# Design review: a minibinder against Bifidobacterium dUTP diphosphatase

The starting design was a 76-residue minibinder of helices and strands, with no reliably predicted position on its target, dUTP diphosphatase from Bifidobacterium. All structures and changes in binding described here were computed, not measured.

Target sequence: MTLETLEIQPLTPNATVTRAHDSDAGLDLHCIEDFHIDGLGRIMVGTGIAINLPEGYMARVCPRSGLARNYGIDILGGIIDAGYRGEIKVILHNTSTSRVNFRCGDRIAQLVITPVETPRIRKVVNFTDTTERGGNGFGSTGR

Starting binder sequence: SREEAIARLRAAARRLTPPEVRVRVYFENGFYVIKARRGNVSLEVYVPDPEATLEAFRRELRDAPDFGEELRKLLR

Here is the predicted structure of the unmutated complex.
Amino acid sequence: MTLETLEIQPLTPNATVTRAHDSDAGLDLHCIEDFHIDGLGRIMVGTGIAINLPEGYMARVCPRSGLARNYGIDILGGIIDAGYRGEIKVILHNTSTSRVNFRCGDRIAQLVITPVETPRIRKVVNFTDTTERGGNGFGSTGR
Amino acid sequence: SREEAIARLRAAARRLTPPEVRVRVYFENGFYVIKARRGNVSLEVYVPDPEATLEAFRRELRDAPDFGEELRKLLR
């Protein structure tokens, strides 16, 4: 199944949605006010948008490579399940010791829509097949 | 009015882009829309407020190397 459209609701008059190419996987997320992040600090900022994810999909708030490379900005959390209708908020983490400033409208993250499986869970006493990996881990014998 | 806002956005967007850039401006589903295309490069902006739409478009032009570099050359 392919998701052909994604509904986006603006929650503020300056909510901004942008795309560079129709084939891009991600949706740009823009902040709706000025802010800064002190060295080693973090902040939660709003985007002014909400989305309507259908069942079988999730959204992930992902770092922008330029922000990571040039300023050491990372993202904390960022999984959005189907049915969440609130404002998409972004938690930015400054991994550097230098303060980083942002202006209203700056691109602060990207949103990637991903299919996700939600299988029924079957509890078993033992697995019935064997793999080369088996139970190889911290002290496991593969049983 | 909506039509007046579209006309103002279209005029402003044309002043900001060279002739070879195809520009379309309209309102749909709660958003003012500016779409710009130059060959295989495109730029799309969707904002509910018309003045914020123009500001977002200006920002995207400055941050778009293909549009920014060519725009500077054409404005010489």

Each design was made by mutating the best binder so far, called the reference, and was then compared with it.

## 1. Phe67→Arg

Phe67, in the binder's second helix, had no assignable contacts because the starting pose was uncertain. For binding to the target, its mutation to arginine was predicted to be highly beneficial, and this design became the reference.

Arg67 formed a salt bridge with target Asp28 and lay against target Ala20 and Arg107. Pairing with the aspartate, which phenylalanine cannot do, probably helped fix the binder in place and outweighed the like charge of target Arg107.

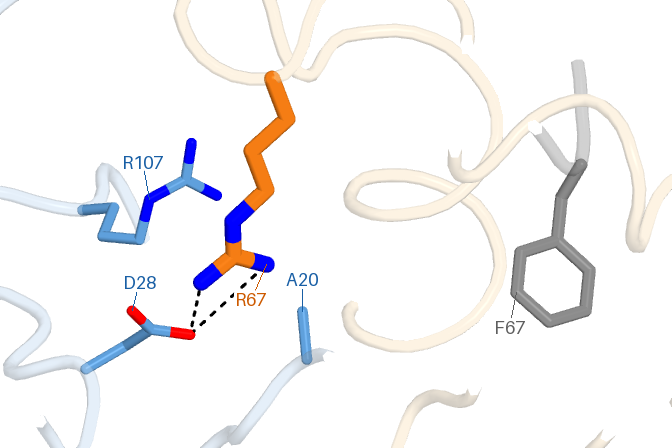
Phe67→Arg with the old binder laid onto the new pose, showing the old side chain in gray, the new one in orange, and target Ala20, Asp28 and Arg107 in blue. In every panel, a dashed line is a polar contact in that particular model; only those that persist from model to model count as bonds in the text.

## 2. Arg59→Thr

Binder Arg59, also in the second helix, rested against target Gly105 and hydrogen-bonded to its backbone. With threonine here, the modelling indicated impaired binding, so the reference was kept.

Thr59 made no lasting target contact, and binder Asp49, Asp66 and Glu70 lost their packing against target Pro13, Gly66 and His21, respectively. Threonine was probably too short to reach the target backbone, loosening the fit elsewhere.

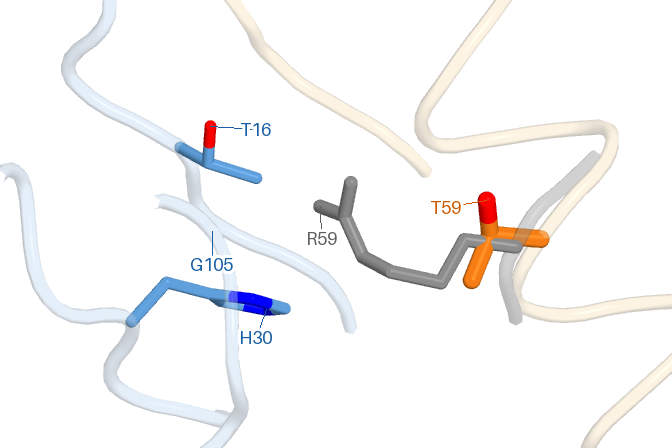
Arg59→Thr, shown with target Thr16, His30 and Gly105.

## 3. Arg59→Ser

The same binder arginine, with its hydrogen bond to target Gly105, was changed to serine. Here the mutation sharply lowered predicted binding, and Arg59 stayed.

Ser59 found no stable partner, while binder Val47 came away from target Asn14 and binder Asp49 from target Pro13. As with threonine, a short hydroxyl side chain apparently could not replace arginine's reach. The contacts did not clearly explain why serine cost more.

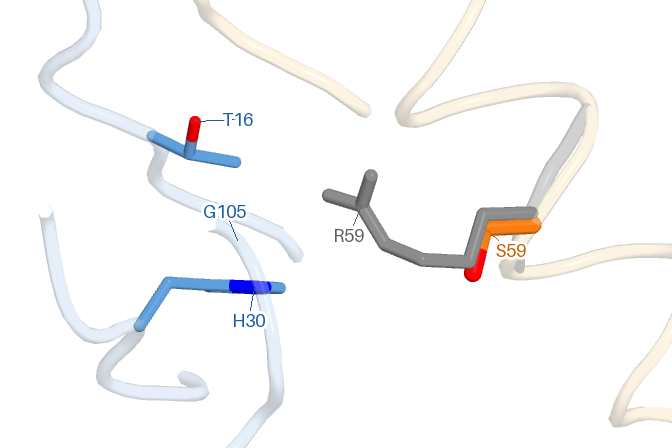
Arg59→Ser, shown with target Thr16, His30 and Gly105.

## 4. Val47→Arg

Val47, on the binder's third strand, sat against target Asn14 and Thr16. With arginine in its place, predicted affinity was severely compromised, and the design was set aside.

The binder could no longer be placed with confidence, so no new contacts could be read. A site that accommodated a compact, strand-favoring valine may have had no room for a long, charged side chain.

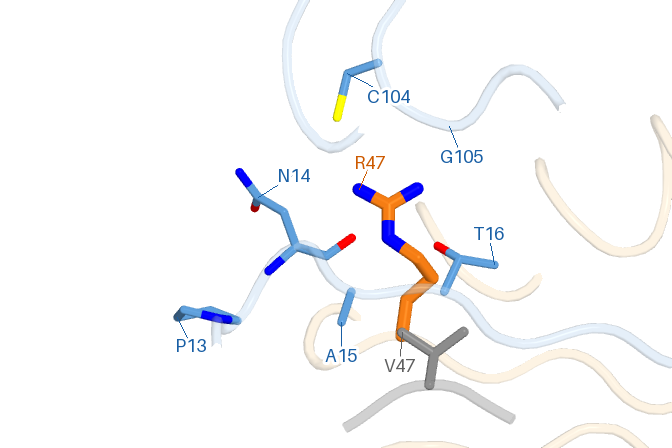
Val47→Arg, shown with target Pro13, Asn14, Ala15, Thr16, Cys104 and Gly105.

## 5. Asn29→Gly and Glu70→Asp

Asn29, in a binder loop, had no consistent target contact, while Glu70, in the binder's third helix, lay against target His21. The variant with glycine and aspartate at these positions had higher predicted affinity than the reference, and both mutations were carried forward.

Gly29 only grazed target Pro10, and Asp70 held no contact. Binder Asp63 gained a salt bridge with target Arg107, while binder Asp66 lost its bridges to target Arg64 and Arg107 and its packing against target Gly66. Glycine may have eased the loop, or the charge pairs may have settled more favorably, but neither mutation could be credited alone.

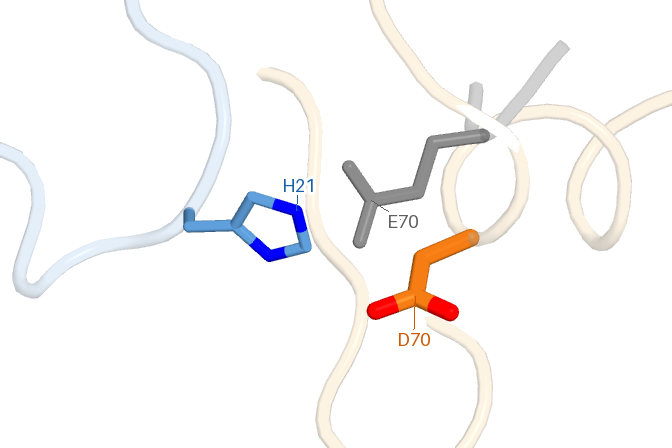
Glu70→Asp, shown with target His21.

## 6. Glu60→Met

Glu60, in the binder's second helix, touched target Thr18 and formed a salt bridge with target Arg107, close to the like charge of target Asp28. Of the reference and the methionine variant, neither was predicted to be the clearly better binder, so Glu60 remained.

Met60 packed against target Thr18 and Arg107. Binder Asp66 gained a salt bridge with target Arg64 and a hydrogen bond to the backbone of target Gly66, while binder Arg67 stopped packing against target Arg107. The new contacts and reduced repulsion may have offset the missing salt bridge.

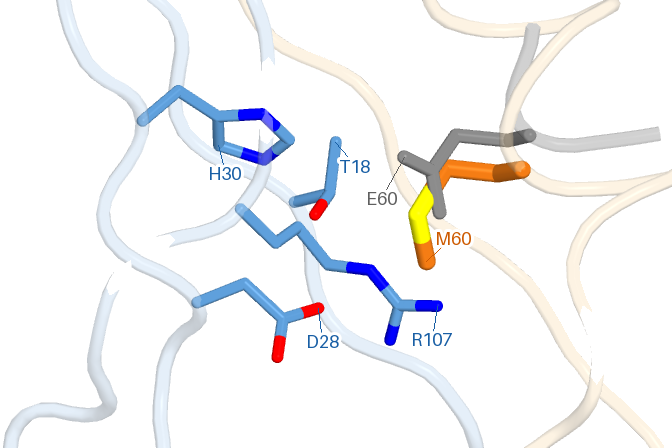
Glu60→Met, shown with target Thr18, Asp28, His30 and Arg107.

## 7. Glu60→Asp

This mutation kept the charge of binder Glu60, beside target Thr18 and Arg107, but shortened it by one carbon. For binding to the target, it was predicted to be strongly detrimental and was not kept.

Asp60 retained the glutamate's contacts and added a hydrogen bond to target Thr18, and binder Asp66 gained a bridge to target Arg64. However, binder Val47 parted from target Asn14, and binder Arg67 from target Arg107. Reaching the same partners with a shorter side chain may have pulled the binder out of position. Together with methionine, this suggested that length mattered more than charge here.

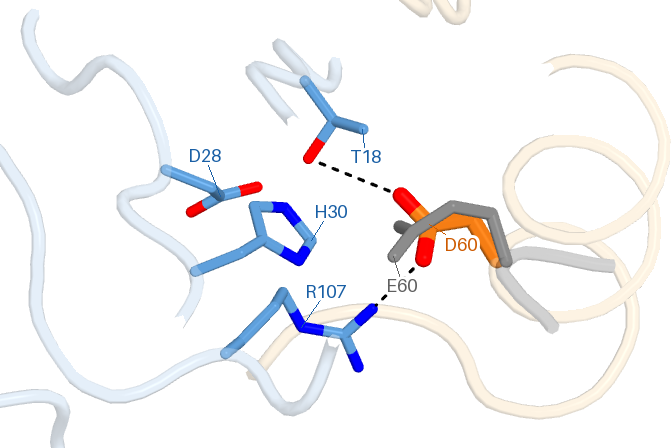
Glu60→Asp, shown with target Thr18, Asp28, His30 and Arg107.

## 8. Phe31→Ile

Phe31, on the binder's second strand, covered target Ile8, Gln9 and Pro10. The modelling returned impaired binding for isoleucine, and the reference stood.

Ile31 reached only target Pro10, and binder Pro48 lost its contact with target Ala15. Hydrophobicity alone seemed insufficient: the broad aromatic ring probably spanned this stretch of target strand better than a smaller, branched side chain.

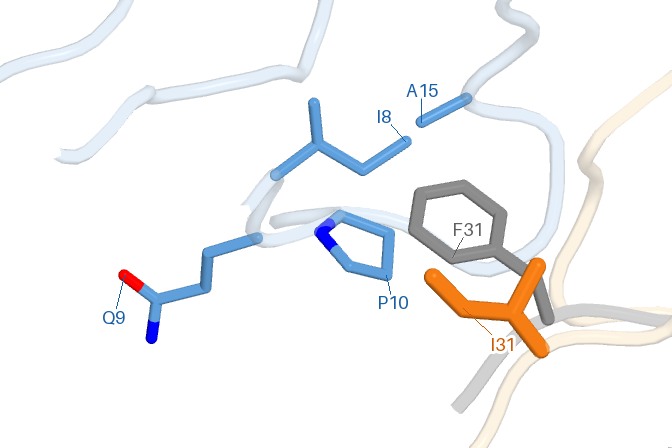
Phe31→Ile, shown with target Ile8, Gln9, Pro10 and Ala15.

## 9. Leu43→Tyr and Val47→Gln

Both mutations fell on the binder's third strand, where Leu43 brushed target Arg19 and Ala20, and Val47 met target Asn14 and Thr16. Here the pair greatly lowered predicted binding, and neither was retained.

No dependable pose emerged. Glutamine, like arginine before it, put a longer polar side chain at binder position 47, which may have spoiled the fit. The bulkier tyrosine could also have been responsible, and this design did not separate the two.

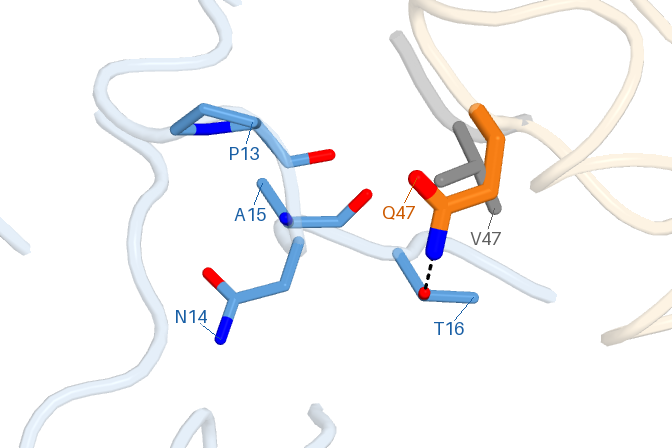
Val47→Gln, shown with target Pro13, Asn14, Ala15 and Thr16.

## 10. Arg37→Asp

Arg37, on the binder's second strand, formed a salt bridge with target Asp22. With the charge reversed by aspartate, predicted affinity was essentially unaltered, and the reference was kept.

Asp37 had no persistent target contact. Binder Arg67 gained a hydrogen bond to target Ser23, and binder Leu71 met target Asp22, although binder Asp70 also brought a like charge near that aspartate. Either the original bridge contributed little or the new contacts compensated for it.

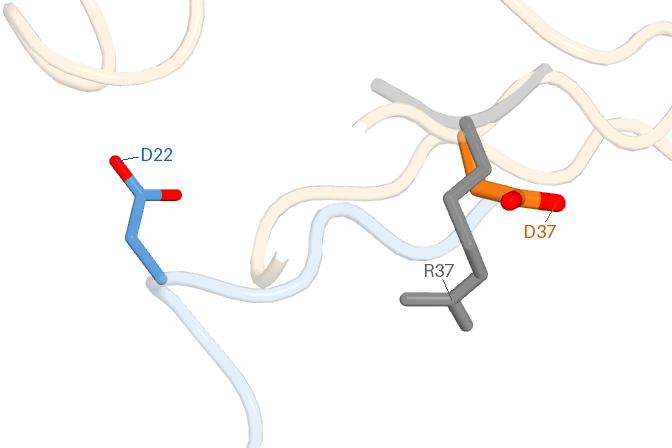
Arg37→Asp, shown with target Asp22.

## 11. Glu44→Arg

Glu44, on the binder's third strand, held target Arg19 through both a backbone hydrogen bond and a salt bridge, near the like charge of target Asp22. The arginine variant had much lower predicted affinity than the reference and was dropped.

Arg44 kept the backbone bond and formed a salt bridge with target Asp22 instead. The two bridges were apparently not interchangeable, perhaps because the original reinforced the strand pairing by linking the same residues as the backbone bond.

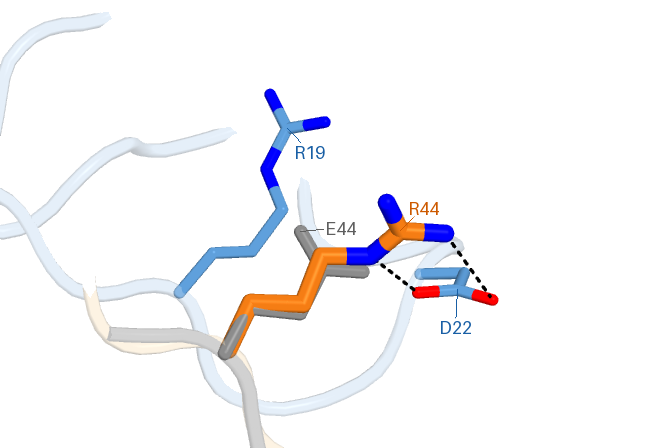
Glu44→Arg, shown with target Arg19 and Asp22.

## 12. Arg67→Phe

Binder Arg67, which paired with target Asp28 and leaned on target Arg107, was returned to the starting phenylalanine. Of the two designs, the reference was predicted to bind far better, and it remained in place.

Phe67 made no sustained target contact. Binder Leu71 lost its packing against target Ala20, though binder Asp63 gained packing against target Arg107. This supported the inference that the bridge to target Asp28 anchored this end of the helix.

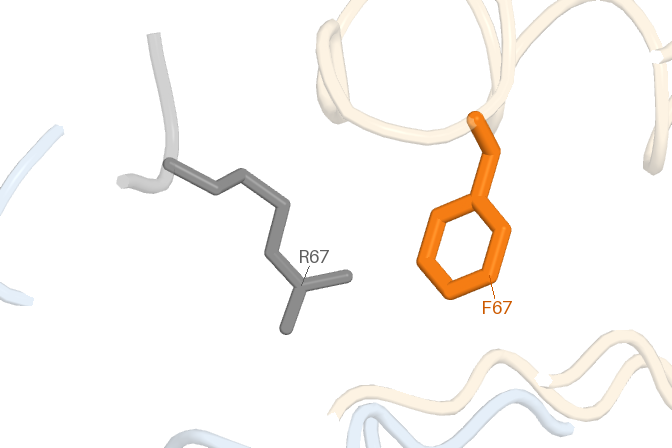
Arg67→Phe with the old binder laid onto the new pose and no target residue close enough to be drawn.

## 13. Arg59→Glu and Glu60→Arg

This design swapped neighboring binder charges: Arg59 had bonded to target Gly105, and Glu60 had contacted target Thr18 and Arg107. For binding to the target, the swap was computed to be highly detrimental and was not adopted.

Glu59 had no steady partner. Arg60 bridged to target Asp28 and packed against target Thr18 and the like-charged Arg107. Binder Asp66 gained polar contacts with target Arg64 and Ser65, but binder Val47 and Arg67 lost their packing against target Asn14 and Arg107, respectively. Given the threonine and serine results, removing Arg59 plausibly contributed, while the effect of Arg60 alone remained unknown.

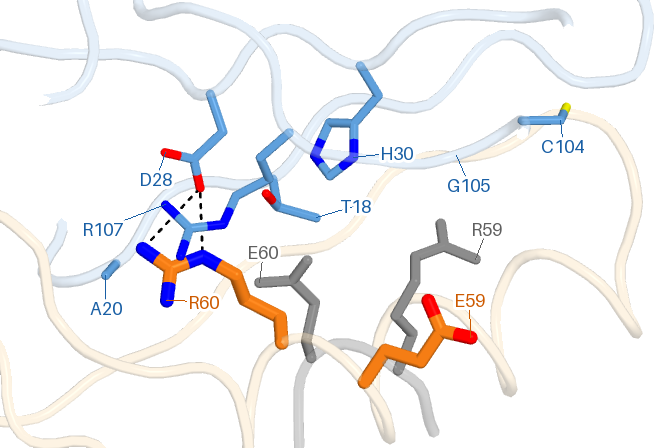
Arg59→Glu and Glu60→Arg, shown with target Thr18, Ala20, Asp28, His30, Cys104, Gly105 and Arg107.

## 14. Ala52→Val

Ala52, early in the binder's second helix, made no regular contact with the target. For valine, the modelling indicated improved binding, and this design became the reference.

Val52 packed against target Asn14, which binder Val47 also touched. Farther away, binder Asp70 gained a hydrogen bond to target His21. Valine's extra bulk probably closed a small gap beside the target loop that alanine had left open.

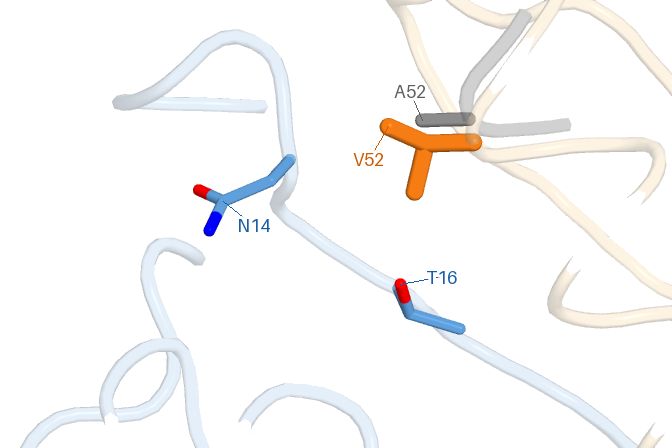
Ala52→Val, shown with target Asn14 and Thr16.

## 15. Arg37→Tyr

Binder Arg37, still paired with target Asp22 in the new reference, was changed to tyrosine. Here the mutation kept predicted binding about steady, and it was not carried forward.

Tyr37 did not engage the target, and binder Asp63 lost its salt bridge with target Arg107. Since both an acidic and an aromatic replacement were tolerated, the bridge from binder position 37 appeared dispensable.

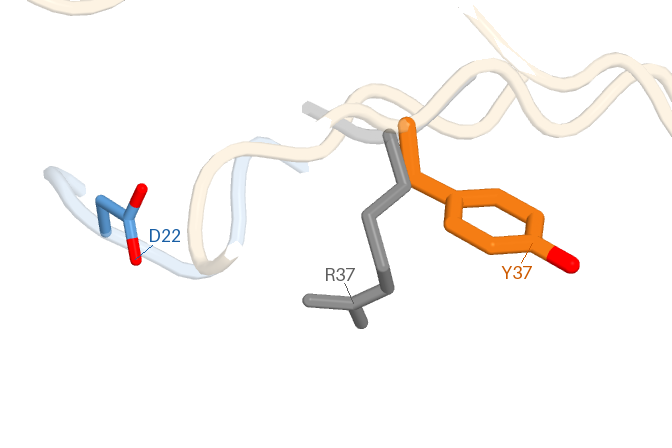
Arg37→Tyr, shown with target Asp22.

## 16. Arg67→Phe

Phenylalanine again replaced binder Arg67, the partner of target Asp28 and Arg107, this time in a binder carrying Val52. Predicted affinity was compromised, and the arginine was retained.

Phe67 again found no stable contact. Binder Asp70 lost its hydrogen bond to target His21, and binder Leu71 its packing against target Ala20. The missing salt bridge was again the likely cause, although the contacts did not explain why the penalty was smaller than in design 12.

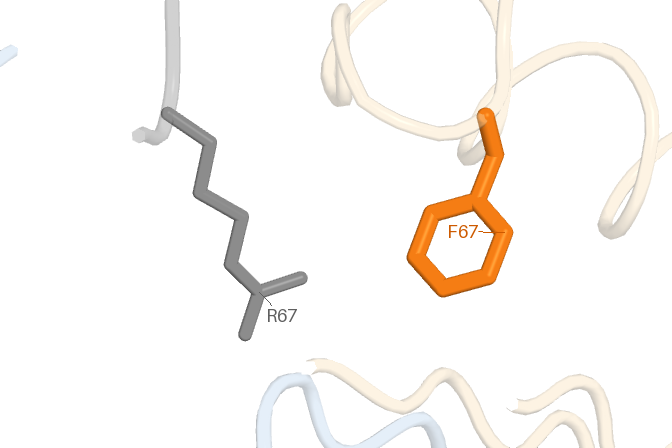
Arg67→Phe with the old binder overlaid on the new pose, where no target residue lay near enough to be drawn.

## The final design and what the target favors

The best design overall was design 14, carrying Asn29→Gly, Ala52→Val, Phe67→Arg and Glu70→Asp. It was predicted to bind far better than the start, with a confidently modelled interface.

Final binder sequence: SREEAIARLRAAARRLTPPEVRVRVYFEGGFYVIKARRGNVSLEVYVPDPEVTLEAFRRELRDAPDRGEDLRKLLR

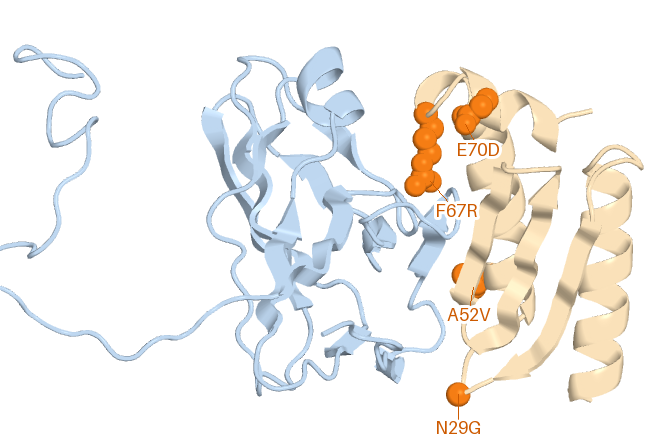
The whole final complex, with the target in pale blue, the binder in pale orange and the side chains that differ from the start as orange spheres.

The predictions favored a binder strand and loop running along target residues 13 to 22. Binder Ser42, Glu44, Tyr46 and Asp49 made backbone hydrogen bonds with target His21, Arg19, Val17 and Pro13, respectively. Around this pairing, they favored an acidic side chain at binder position 44 facing target Arg19, compact valines at binder positions 47 and 52 against target Asn14, and an aromatic ring at binder position 31 across target Ile8 to Pro10.

On the binder's second helix, the predictions favored arginine at position 67 to reach target Asp28, and at position 59 to reach the backbone of target Gly105. Binder position 60 accepted the length of glutamate or methionine, and position 37 tolerated both replacements tried. Binder Gly29 and Asp70 were supported only as a pair.

The changes the predictions argued against in the binder were shortening position 59 or 60, reversing the charge at 44, putting a long polar side chain at 47, trading the ring at 31 for isoleucine, and restoring phenylalanine at 67.